Substitutions in a minibinder designed against tropinesterase

The target was tropinesterase from Actinomycetes.

Target sequence: MSAGRDAGVADRDDELGAHPIHFRDEGDPAAKPVVLLHGFAGSLHWYDRVAALLTDRYRVIRPDLRGHGGTGGHHDLDGPAQGRAIARLLDVLDLHDVTLAGHSFGADVALATAGQSPRVRRIAVIDQAPDYSAARFPTGNGLLADPLLGPLLHRAALPPFIRFGLRYGVAPGFDVRGAFDDPDQGVRDYRAMSPRMPRTVIVDRRRRLAANPLDAQIHALSMPTLVLHGTHDRFYDCATTTARYRATGARVEIIDGAGHSPNIERPAVVAELLADFAGHS

Starting binder sequence: MEEITKDDLKEFKEFMIEILAALQKLAEKNNGPEIAKKKFELYIKMIIELLDQFSDPEVKEFKEQLENFLKRDDKSIESFEKIVEEFIKKYKKK

All structures and binding effects described here were computed rather than measured, and they may be mistaken.

The first candidate, I19V in the binder's first helix, underperformed the starting design in silico. Ile19 had rested against the target's Leu149, Leu152 and Leu153, whereas valine, one carbon smaller, kept only Leu152. This leucine cluster probably needed the longer reach of isoleucine. The starting design remained the parent sequence.

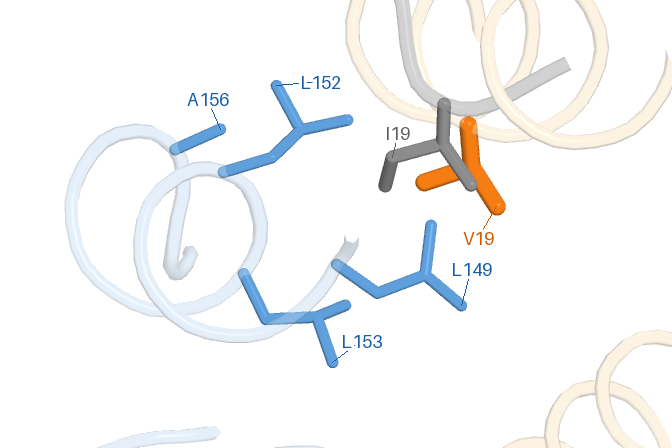
I19V is shown with the old side chain in gray, the new one in orange, and target residues Leu149, Leu152, Leu153 and Ala156 in blue. Dashes in these pictures mark polar contacts in a single prediction; some don't hold up in repeat predictions, and the text doesn't count them.

With K45E/E49D in the second helix, predicted affinity was lower. Binder Glu49 had hydrogen-bonded to the side chain and backbone of target Thr139 and leaned on target Phe164, but Asp49 kept only the side-chain hydrogen bond. Position 45 hardly met Thr139 as either lysine or glutamate. This candidate alone could not separate the charge reversal from the shortened acid.

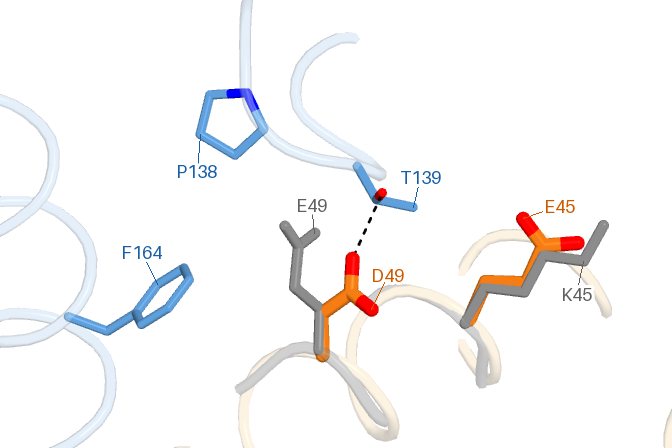
K45E/E49D is shown beside target Pro138, Thr139 and Phe164.

The substitution A22I in the first helix was strongly disfavored by the calculation. The methyl group of Ala22 had sat against Leu148 in a target loop. No reliable bound arrangement emerged with isoleucine, so its contacts could not be read, but a bulky branched side chain may not have fitted there.

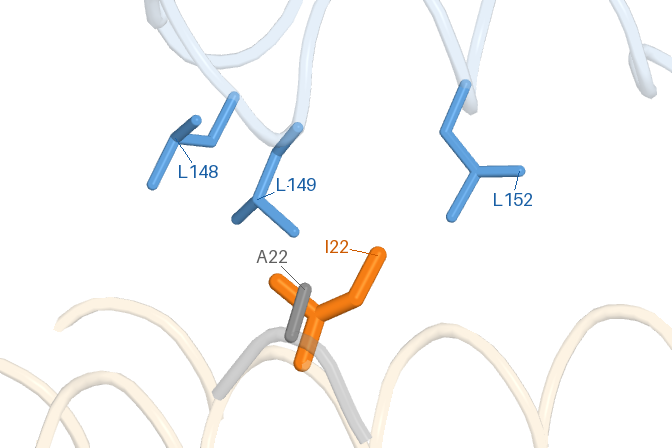
A22I is shown near target Leu148, Leu149 and Leu152.

On its own, E49D left computed binding about level, and the parent sequence was retained. Asp49 lost the hydrogen bonds and only grazed target Thr139 and Phe164, apparently at little cost. This pointed to K45E, alone or in combination, as the source of the earlier pair's decline.

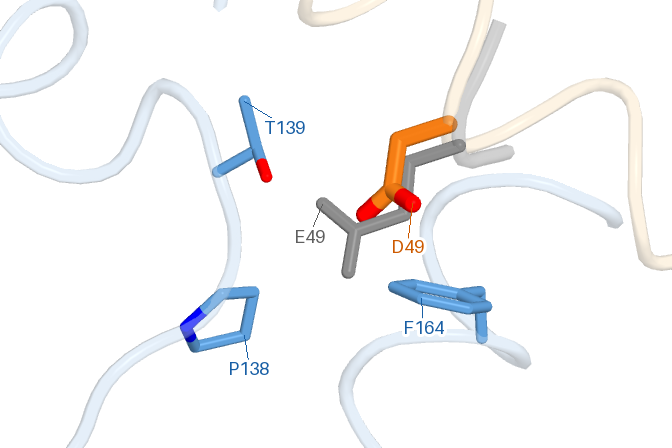
E49D is shown with target Pro138, Thr139 and Phe164.

The candidate Y43F/L50Q, both in the second helix, outperformed the parent sequence in silico and replaced it. Phe43 kept tyrosine's contact with target Leu153, Gln50 kept leucine's contacts with target Phe161 and Phe164, and binder Met46 gained a contact with target Thr139. Removing a hydroxyl may have suited the nonpolar leucine, while glutamine can lie along aromatic rings with its amide exposed to water. Neither substitution was tested alone, so neither could take the credit.

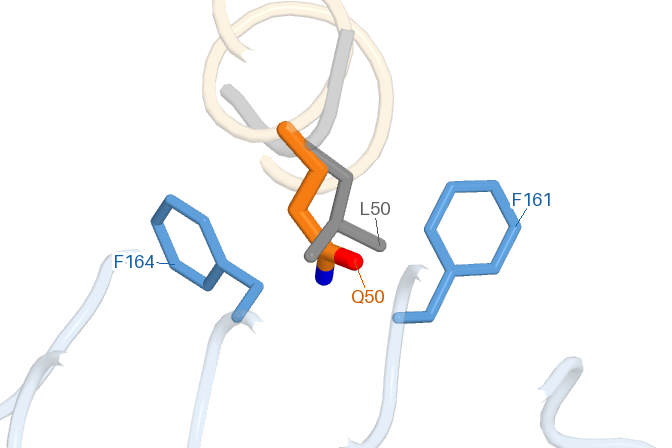
L50Q is shown next to target Phe161 and Phe164.

In this new parent sequence, E49D made no appreciable difference to predicted affinity and was not kept. Aspartate held a hydrogen bond to the side chain of target Thr139, while giving up the backbone bond and the packing against Thr139 and Phe164. The extra reach of glutamate again seemed dispensable.

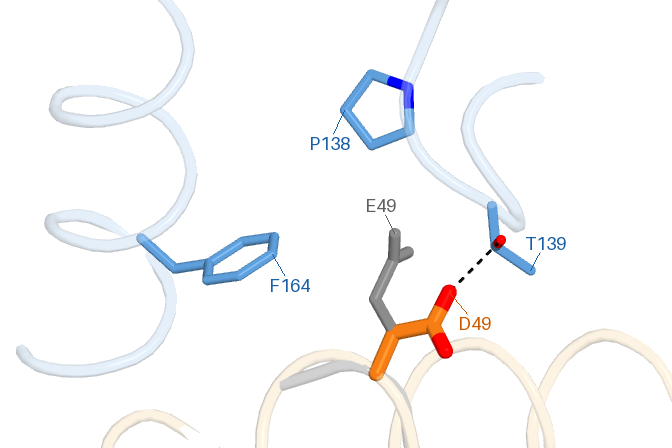
Target Pro138, Thr139 and Phe164 are drawn around E49D.

The charge reversal E18R in the first helix was about neutral in the calculation and was set aside. Glu18 had formed a salt bridge with target Arg155 and touched target Leu152, whereas Arg18 only brushed the leucine. Salt bridges open to water often contribute little, which may explain this tolerance.

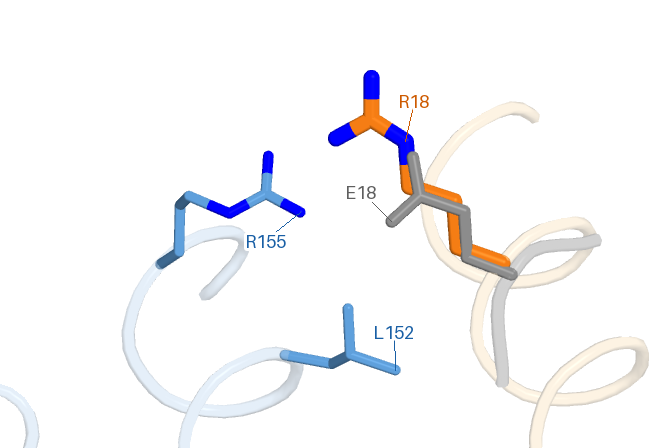
E18R is shown with target Leu152 and Arg155.

Computed binding went down with K45Y/E49Y. Binder Tyr45 now lay against target Thr139, and Tyr49 against target Pro138 and Phe164, but the hydrogen bonds to Thr139 were gone. Nearby, binder Leu42 lost target Gly140, and binder Met46 exchanged Thr139 for target Leu153. Since those hydrogen bonds had been lost before without penalty, the large rings may instead have disturbed the fit of the second helix against the target loop.

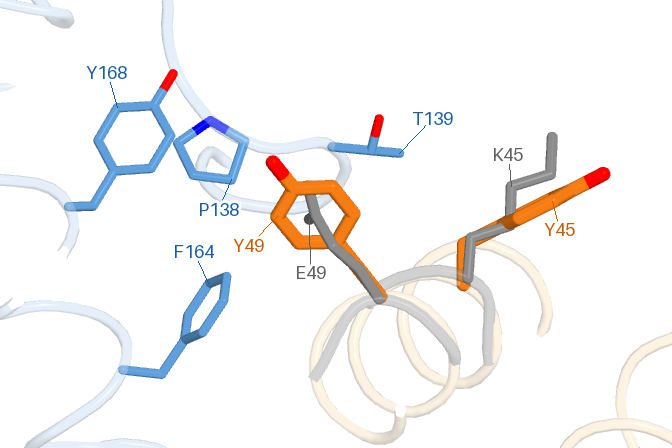
K45Y/E49Y is shown among target Pro138, Thr139, Phe164 and Tyr168.

The pair E2M/F15Y, in the binder's N-terminal loop and first helix, underperformed by a wide margin in silico. Glu2 had formed salt bridges with target Arg163 and Arg167; methionine touched target Pro160 and Arg163 but offered no charge. Phe15 had contacted target Leu153 and Ala156, while the more polar tyrosine kept only Ala156. Lost charge pairing, poorer hydrophobic packing or both could have been responsible.

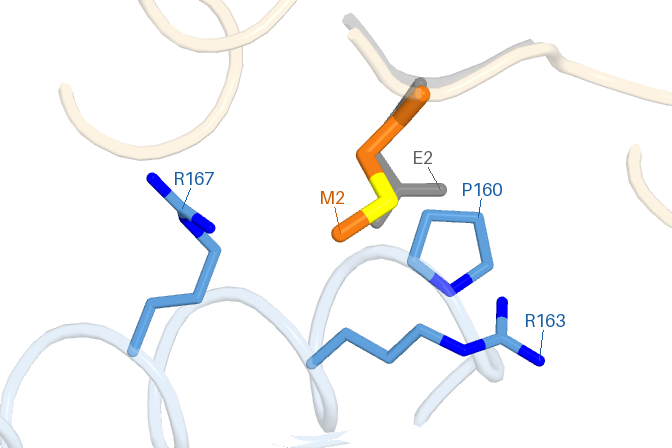
E2M is shown beside target Pro160, Arg163 and Arg167.

In the first helix, L23M was expected neither to help nor to hurt, and the parent sequence stood. Methionine met target Leu149 as leucine had, suggesting that either hydrophobic side chain would serve. Binder Lys39 and Glu49 lost packing against target Asp146 and Thr139, respectively, with no evident cost.

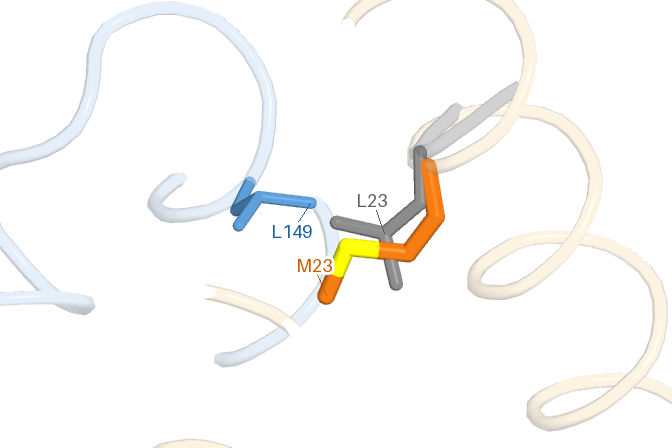
L23M is shown with target Leu149.

The calculation disfavored F15V/Q50F, which altered both helices. Val15 kept target Ala156 but no longer reached target Leu153. Phe50 added target Pro160 to the contacts with Phe161 and Phe164, and binder Asp8 also gained Pro160. However, binder Gln53 lost its hydrogen bond to that proline's backbone, and binder Phe12 and Met46 parted from target Leu158 and Thr139, respectively. Both replacements of Phe15 had thus given up Leu153, a plausible liability, although neither was tested alone.

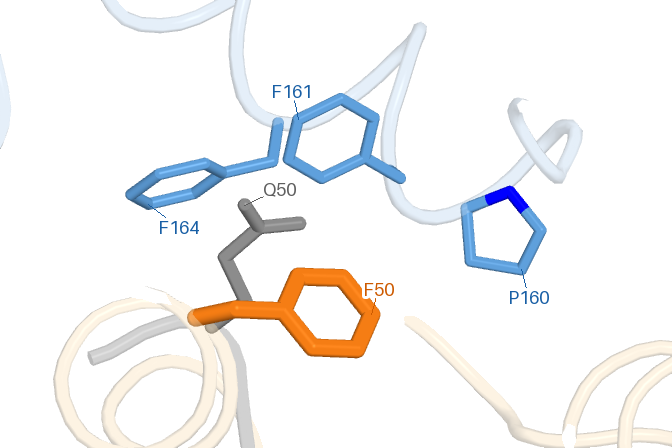
Q50F is shown near target Pro160, Phe161 and Phe164.

Predicted affinity was lower for M46Q in the second helix. Methionine had fitted against the target loop at Thr139 and Gly140. Glutamine made only glancing contact with these and with target Asn141, Leu143 and Leu153, and binder Glu49 lost its packing against Thr139. An amide of similar length was probably too polar to settle into this spot.

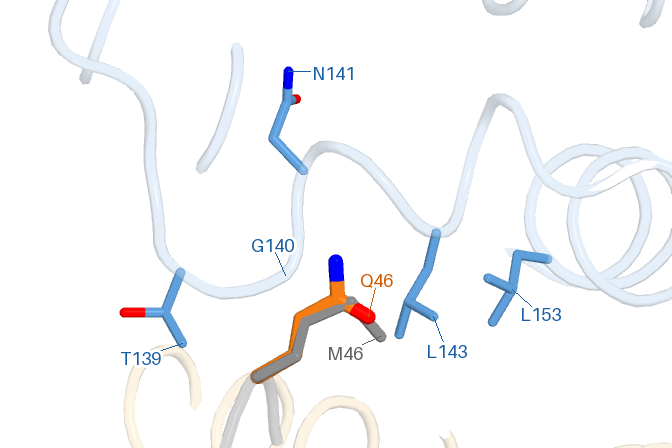
M46Q is shown among target Thr139, Gly140, Asn141, Leu143 and Leu153.

With D8E in the first helix, computed binding went up, and this candidate became the parent sequence. Asp8 had scarcely reached target Leu158, Pro159 and Pro160, whereas Glu8 packed against Leu158 and Pro159. Because the charge was unchanged, the gain probably came from the extra methylene, which brought the side chain onto this nonpolar surface.

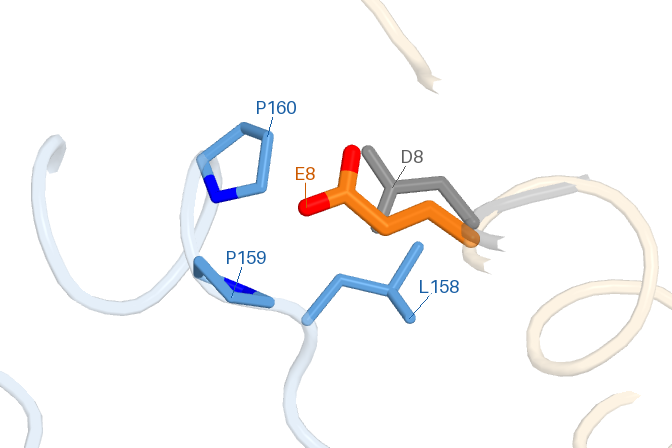
D8E is shown beside target Leu158, Pro159 and Pro160.

The second-helix pair L42E/E49D roughly matched the parent sequence in silico and was not adopted. Glu42 preserved leucine's contacts with target Gly140 and Leu143, perhaps through the aliphatic part of its side chain. Asp49 retained only the hydrogen bond to the side chain of target Thr139.

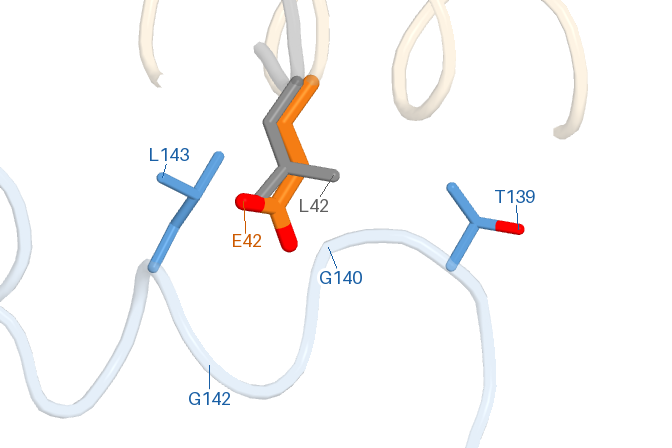
L42E is shown with target Thr139, Gly140, Gly142 and Leu143.

Made alone in the parent sequence containing Glu8, E49D left predicted affinity essentially unchanged and was not carried forward. Aspartate kept the side-chain hydrogen bond to target Thr139 but lost the backbone bond and target Phe164, while binder Gln53 gained packing against target Pro160. Either acid appeared adequate here.

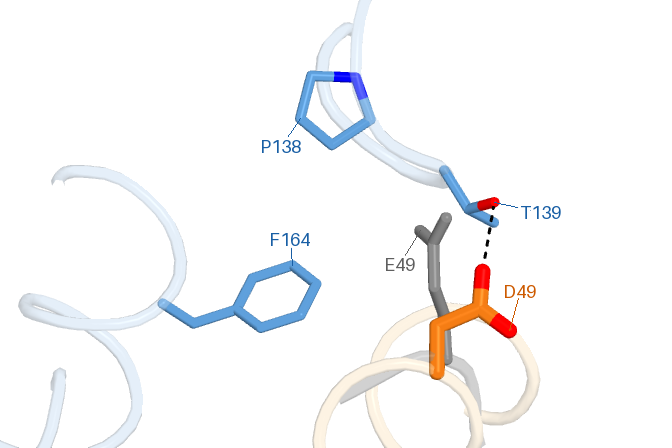
E49D is drawn alongside target Pro138, Thr139 and Phe164.

The best design overall carried D8E/Y43F/L50Q and outperformed the starting design in silico, with a confidently predicted interface.

Final binder sequence: MEEITKDELKEFKEFMIEILAALQKLAEKNNGPEIAKKKFELFIKMIIEQLDQFSDPEVKEFKEQLENFLKRDDKSIESFEKIVEEFIKKYKKK

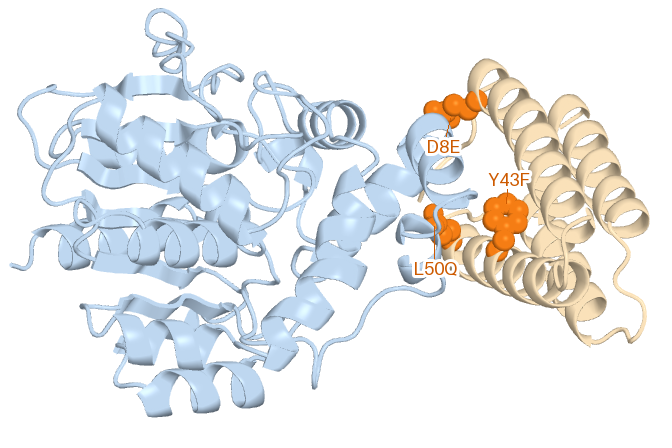
The whole final complex is shown with the target in pale blue, the binder in pale orange, and the side chains changed by D8E/Y43F/L50Q as orange spheres.

For this target, the predictions favored a binder that covered a largely hydrophobic surface with closely fitted side chains. In the first helix, Phe15, Ile19, a small Ala22 and leucine or methionine at position 23 covered target Leu148, Leu149, Leu152, Leu153 and Ala156. In the second, nonpolar Met46 lay against target Thr139 and Gly140, while Phe43 and Gln50, favored as a pair, met target Leu153, Phe161 and Phe164. Position 8 did better with glutamate, long enough to reach target Leu158 and Pro159. Binder Phe12 and Phe54 added aromatic packing, and Lys39 and Gln53 added polar contacts, although none of these was varied.

The predictions also supported keeping an acid at binder position 2, opposite target Arg163 and Arg167, though that evidence came from a double substitution. They tolerated arginine at position 18, glutamate at 42 and either acid at 49. They argued against a bulky residue at 22, a shorter one at 19 and a polar one at 46. With less certainty about which substitution was at fault, they also disfavored replacing Phe15, making position 45 acidic, or placing tyrosines at 45 and 49 together.